Biochemist: The target is a Streptomyces protein of the nuclear transport factor 2 family, possibly just one domain of it.

Target: MRFGREFELTGGTYRPQLQNVLANDDNTVALLHVTASREGKQLDMDNVIVFRIADGVITEGRVFVADPPAYDEFWS

Starting binder, an 87-residue minibinder: SNDESMSKEEIKEELEAFIESGKAVIKKIKENPKDEEELESSIRGAFRLFRAFLNQIAEEFGLSDEEAEELKKEVMEELEEELEKNQ

In silico complex, binder last:
């Protein structure tokens, strides 16, 4: 098992930068800008992650990326 | 496997990076002009995430429950101090 799969797959270049965060009682929404390099490919994209967190544990995370085909290609 | 352990220096570097990132997030939240409701929402969300990610970091370091609680308390207090700064 590897620490931070995205970090390892990108040779240490995976950098998620939190741009904003919003929360209500149920959801925590993170707005991220992500950059990375992998196998000659570049990722430079806005993502949104909607977390559910209970007792300091993330129980669910839904990732919404700005360009799903480009995102899928980067990780293929 | 979870056999991989970090050296004391690697642990310290990761914590310092986490704190620096957390402070940068707090500064960004304070820089945006927002109404009071959005500001409170952003602070609540940020600190909720800080606690969750710090729990994950403590597990990656292989800390005992007591060590993890002490670490979390110290880090969260430092981030809280950053929030309360007059800057």
């Amino acid at each position: 098992m590897r620490f931070g799969r995205e970090f390892e797959l990108t040779g240490g270049t995976y950098r998620p930068q939190l741009q904003n965060v919003l929360a209500n009682d149920d959801n925590t929404v993170a707005l991220l800008h992500v950059t990375a390099s992998r196998e000659g490919k570049q990722l430079d994209m806005d993502n949104v992650i909607v977390f559910r967190i209970a007792d300091g544990v993330i129980t669910e995370g839904r990732v919404f990326v700005a360009d799903p085909p480009a995102y899928d290609e980067f990780w293929s | 496997s979870n056999d991989e352990s970090m050296s004391k220096e690697e642990i310290k570097e990761e914590l310092e990076a986490f704190i620096e990132s957390g402070k940068a997030v707090i500064k960004k939240i304070k820089e945006n002009p927002k109404d009071e409701e959005e500001l409170e929402s952003s602070i609540r969300g940020a600190f909720r995430l800080f606690r969750a990610f710090l729990n994950q970091i403590a597990e990656e370091f292989g800390l005992s429950d007591e060590e993890a609680e002490e670490l979390k308390k110290e880090v969260m207090e430092e981030l809280e101090e950053e929030l309360e700064k007059n800057q």

Where is the site?

Structural biologist: On the target's strands and adjoining loops. Binder helix 2 lies against target V21, T28, F51, I53 and I58, while helix 1 reaches L18. All structures and binding outcomes here are computed, not measured.

Biochemist: The starting design is our incumbent, the best so far. What do binder substitutions S41I, A52L, F53V and N55E do?

Structural biologist: The modelled interaction gets weaker. In helix 2, S41 and N55 hydrogen-bond to the target backbone at A23 and G56, A52 rests on target I53 and I58, and F53 on I58. The variant has no reliable pose, and no single substitution can be blamed.

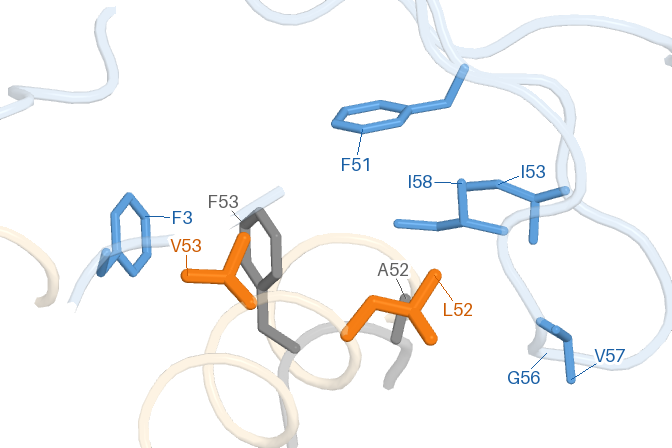
A52L and F53V near target F51, I53 and I58, with old side chains gray, new ones orange and target residues blue. In every panel, a dashed line is a polar contact in that particular model; only those that persist from model to model count as bonds in the text.

Biochemist: And L49M alone?

Structural biologist: Predicted affinity decreases. Binder L49 nestles against target T28, F51 and I53, while methionine yields no dependable placement. Both are hydrophobic, so leucine's shape probably matters.

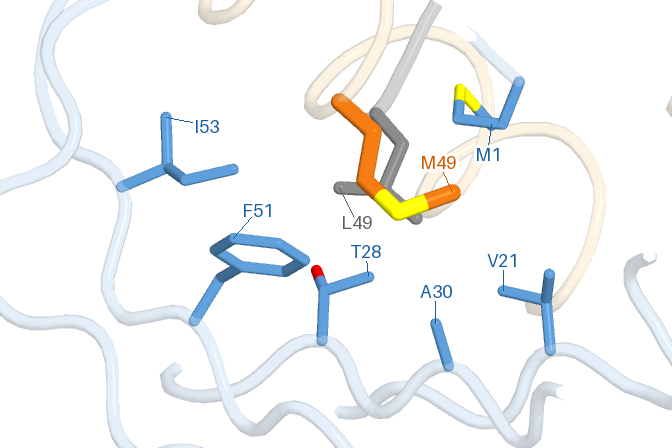
L49M near target T28, F51 and I53.

Biochemist: What about S42T, G45T, R48A and L49I?

Structural biologist: They are inferior by the score. Binder S42 and G45 only graze the strand around target V21, but R48 hydrogen-bonds to target T28 and the N24 backbone. Alanine cannot make those bonds, and L49 changes shape too. The model cannot place this variant with confidence.

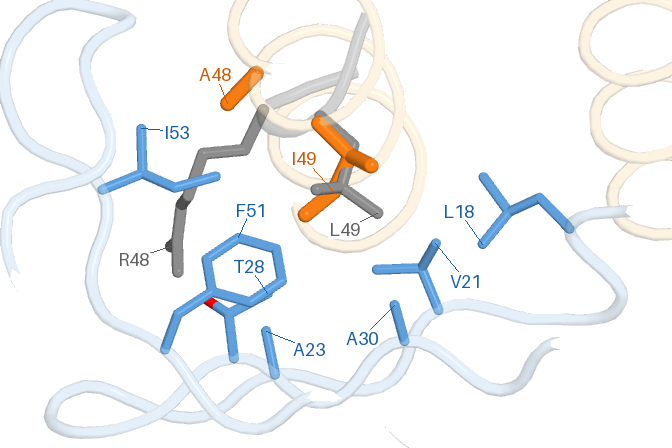
L49I and R48A near target T28, F51 and I53.

Biochemist: E4Y, R44H and L49S?

Structural biologist: That step is computed to be unfavorable, with an uncertain pose. Binder E4 has no steady contact and R44 just brushes target D25, so the likeliest cause is a small, polar serine at the hydrophobic position 49.

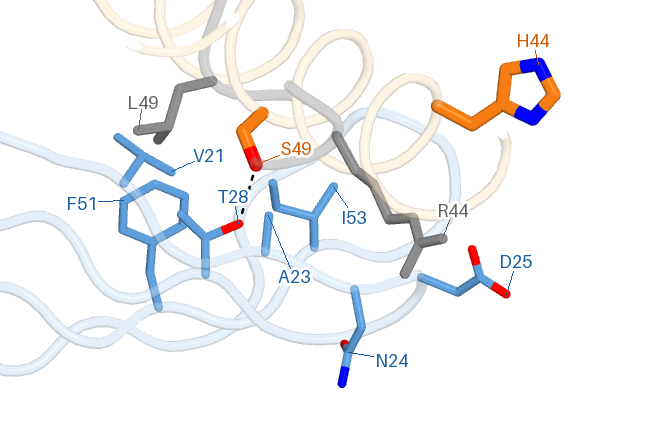
L49S and R44H near target D25, T28, F51 and I53.

Biochemist: How does S1T compare?

Structural biologist: Predicted affinity is essentially unchanged. Neither residue at the binder's N-terminus engages the target steadily, and the incumbent stays.

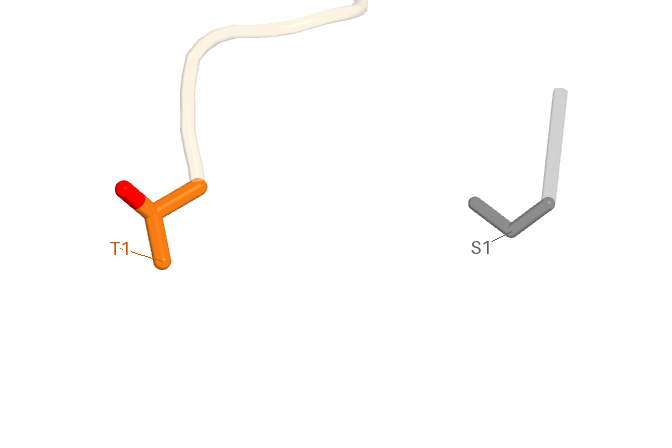
S1T, with the old binder laid onto the new pose and no target residue close enough to draw.

Biochemist: Next are E13M and V25F, in helix 1.

Structural biologist: The modelled interaction gets stronger, making this the incumbent. Binder V25 reaches only target L18, whereas the phenylalanine spreads over L18, Q19, N20 and V21. That wider coverage is the likely cause, since position 13 has no steady contact either way. Binder R48 also trades its earlier hydrogen bonds for one to the target I53 backbone.

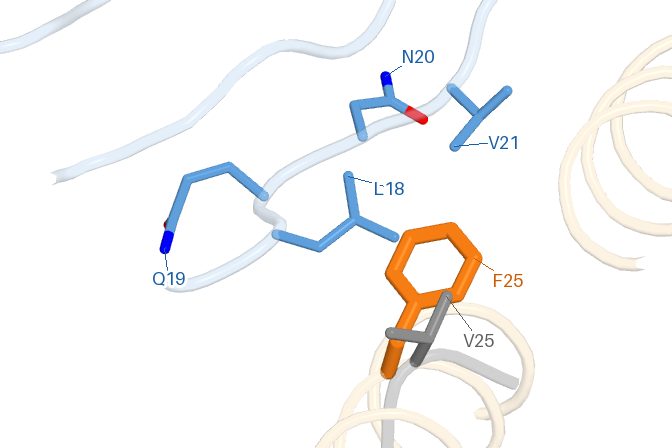
V25F beside target L18, Q19, N20 and V21.

Biochemist: What happens with I29T, F50H and F53P?

Structural biologist: Predicted affinity decreases sharply, and no convincing pose emerges. Binder I29 skims target N20, F50 lies on L18, and F53 on F51 and I58. Two hydrophobic residues turn polar, and proline may distort helix 2, but these effects cannot be separated.

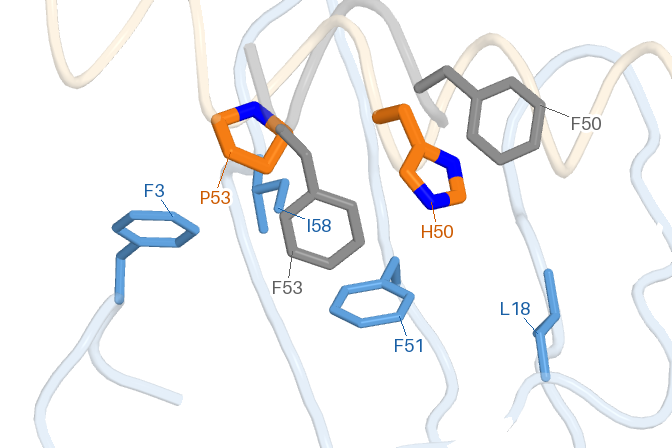
F53P and F50H near target L18, F51 and I58.

Biochemist: And F25Q, K28Q, S42W and R48L?

Structural biologist: The combination is inferior by the score, and the pose shifts. Binder Q25 hydrogen-bonds to the target backbone at P16 and L18, but gives up the ring's cover of Q19 through V21. Q28 moves from target Q19 to Q17, W42 bonds to the L18 backbone instead of V21, and L48 loses the hold on I53. The new contacts apparently do not repay the losses.

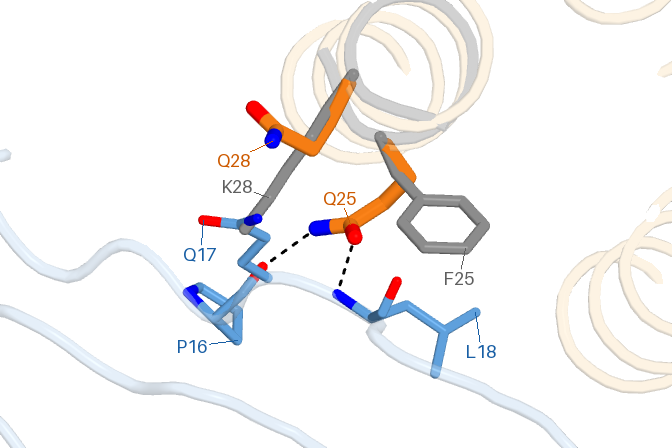
F25Q and K28Q near target P16, Q17 and L18, with the old binder laid onto the new pose.

Biochemist: What does G45L do?

Structural biologist: It is computed to be strongly unfavorable. Binder G45 lightly touches target V21, A23 and T28, and with leucine no trustworthy pose is found. The extra bulk may not fit the way this incumbent sits.

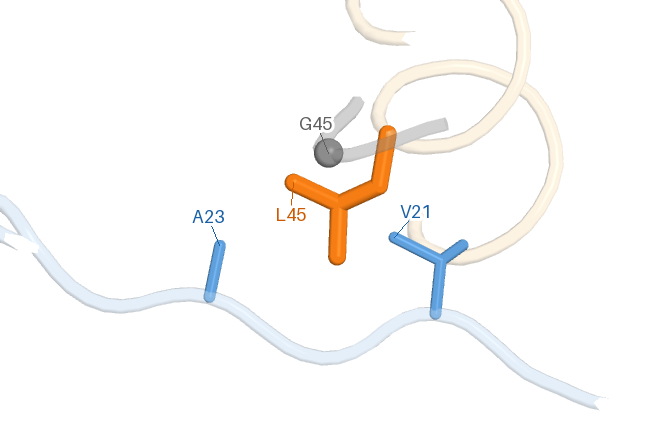
G45L near target V21 and A23.

Biochemist: R48S with Q56I?

Structural biologist: The modelled interaction gets weaker, and the placement is uncertain. Binder R48 leans on target I53 and hydrogen-bonds to its backbone, which serine is probably too short to do. Q56, only just touching target M1 and I58, may also contribute.

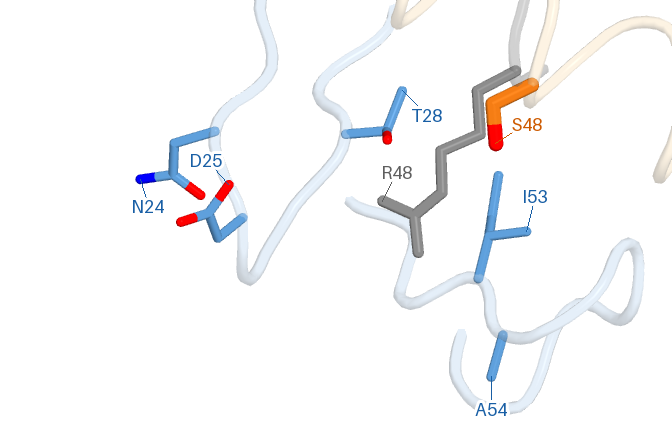
R48S near target T28 and I53.

Biochemist: How about S42K, in helix 2?

Structural biologist: Predicted affinity increases, and the variant becomes the incumbent. Like serine, the lysine hydrogen-bonds to the target V21 backbone, but it also bonds to N20, plausibly thanks to its length. Binder L15, A17 and F18 now meet target F7, R15 and P16, respectively, although some contacts go, including binder E14's with target F3.

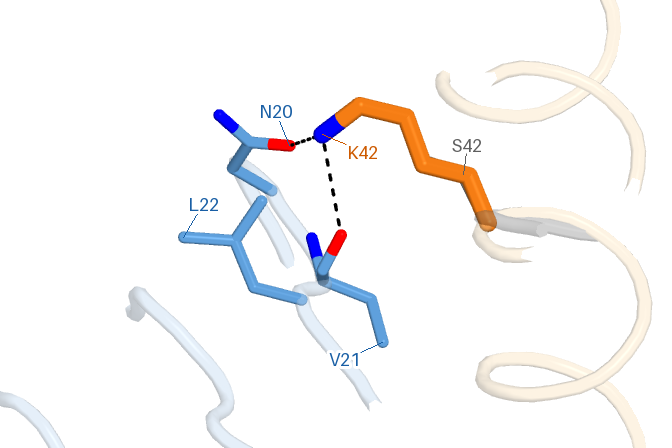
S42K beside target N20, V21 and L22.

Biochemist: And K28L, in helix 1?

Structural biologist: It is far inferior by the score. Binder K28 hydrogen-bonds to the target Q19 backbone, while leucine merely grazes L18 and Q19. The pose shifts, and the new contacts of binder L15, A17 and F18 disappear. In this incumbent, the lysine seems to help position helix 1.

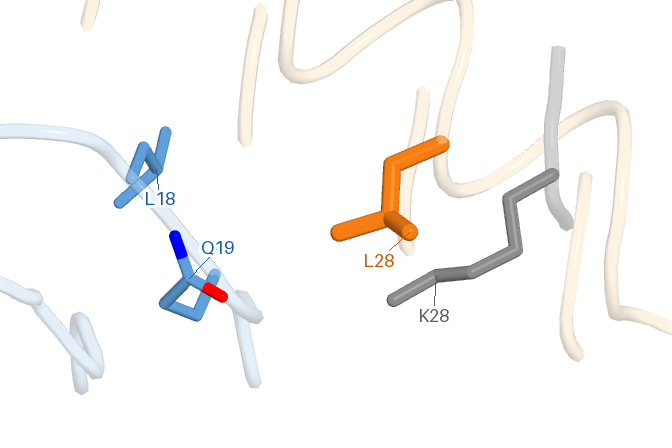
K28L near target L18 and Q19.

Biochemist: What of E60R and F61V?

Structural biologist: The modelled interaction gets much weaker. Binder E60, in helix 2, lies against target R2 and hydrogen-bonds to the backbone of F3 and G4. Arginine keeps only a contact with G4, which V61 no longer reaches as F61 does. A carboxylate can accept bonds from backbone NH groups and complements a nearby arginine, so the charge reversal is a plausible cause, though not isolated.

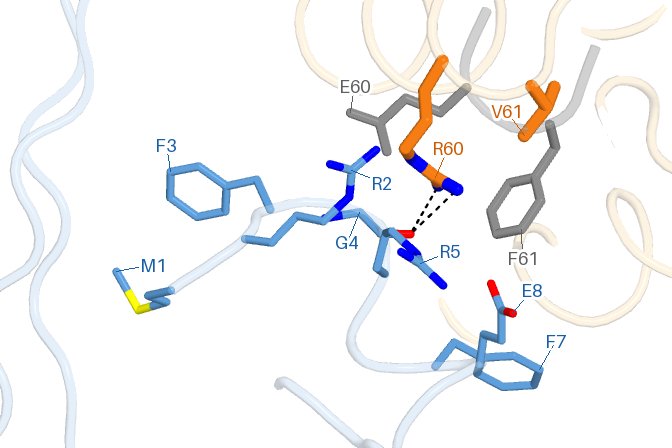
E60R and F61V near target R2, F3 and G4.

Biochemist: Now E14M, G45L and F53I?

Structural biologist: Together they are computed to be favorable, and they carry forward. Binder E14 scarcely reaches target F7 and G12, but methionine settles against F3 and F7, a good chemical match for aromatic rings. L45 covers target V21, L22 and A23, and binder I53 keeps F53's contact with target F3.

Biochemist: Yet G45L alone lowers predicted affinity sharply.

Structural biologist: In an earlier incumbent, yes. K42, M14 or I53 in the binder may let it sit so that leucine fits, but the contacts do not reveal which.

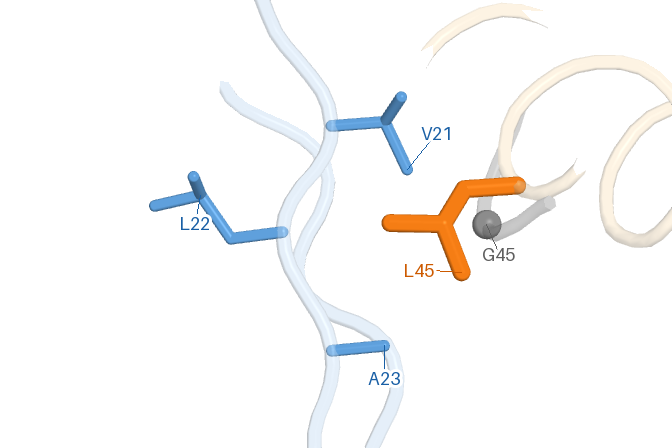
G45L beside target V21, L22 and A23.

Biochemist: What about E4M, E10L, K28L and E80D?

Structural biologist: This step is superior by the score and gives a new incumbent. Binder E10 hardly touches target F7, whereas leucine lies against G4, F7 and E8, and binder M13, M14 and A17 gain contacts nearby. Positions 4 and 80 have no steady contact before or after. L28 again forfeits hydrogen bonding to target Q19, so the added hydrophobic packing may compensate for a substitution that is costly on its own in an earlier design.

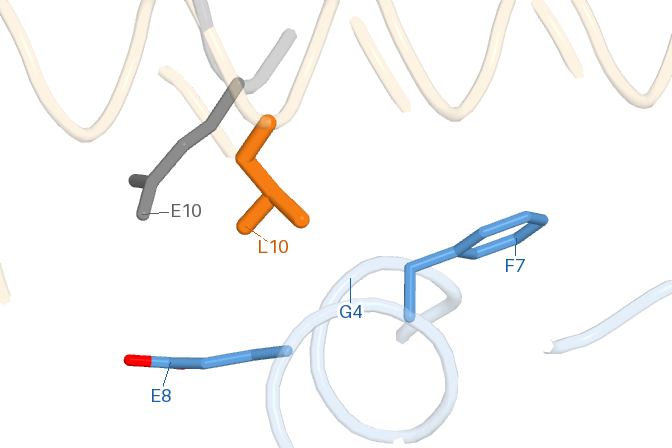
E10L beside target G4, F7 and E8.

Biochemist: And S21T, in helix 1?

Structural biologist: Predicted affinity decreases, so the incumbent stands. Binder S21 hydrogen-bonds to the target backbone at P16 and L18 and fits against Q17. Threonine only brushes R15 and P16. Its extra methyl group probably prevents the close approach those bonds need.

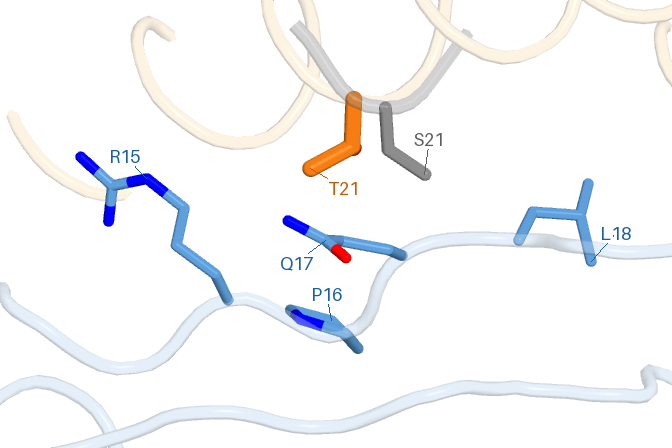
S21T near target P16, Q17 and L18.

Biochemist: Which design is best overall?

Structural biologist: The incumbent carrying E4M, E10L, E13M, E14M, V25F, K28L, S42K, G45L, F53I and E80D. It is far superior to the start by the score, and its interface is predicted with confidence.

Final binder: SNDMSMSKELIKMMLEAFIESGKAFIKLIKENPKDEEELESKIRLAFRLFRAILNQIAEEFGLSDEEAEELKKEVMEELDEELEKNQ

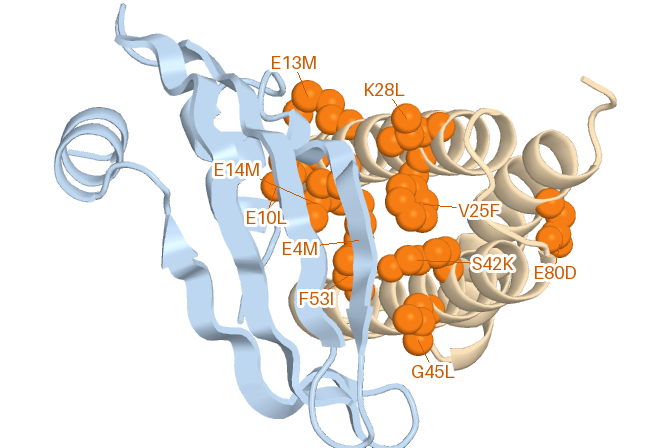
The whole final complex, with the target pale blue, the binder pale orange and side chains that differ from the start as orange spheres.

Biochemist: So what does this target want from a binder?

Structural biologist: The predictions favor broad hydrophobic coverage. From binder helix 1, L10 and M14 cover the patch around target F7, and aromatic F25 spans target L18 through V21. From helix 2, L45 lies on target V21 through A23, L49 on F51, and I53 on F3.

They also favor polar side chains that reach the target backbone: a small serine at binder position 21 for P16 and L18, a long lysine at 42 for V21 and the N20 side chain, arginine at 48 for I53, and glutamate at 60 for F3 and G4.

They disfavor threonine at binder position 21 and methionine at 49. Other replacements of L49, shortening R48, reversing E60's charge and putting proline in helix 2 also look worth avoiding, though these appear only in combinations. Leucine at 28 or 45 depends on context: each is predicted to be costly alone in an earlier design, yet both belong to the best one.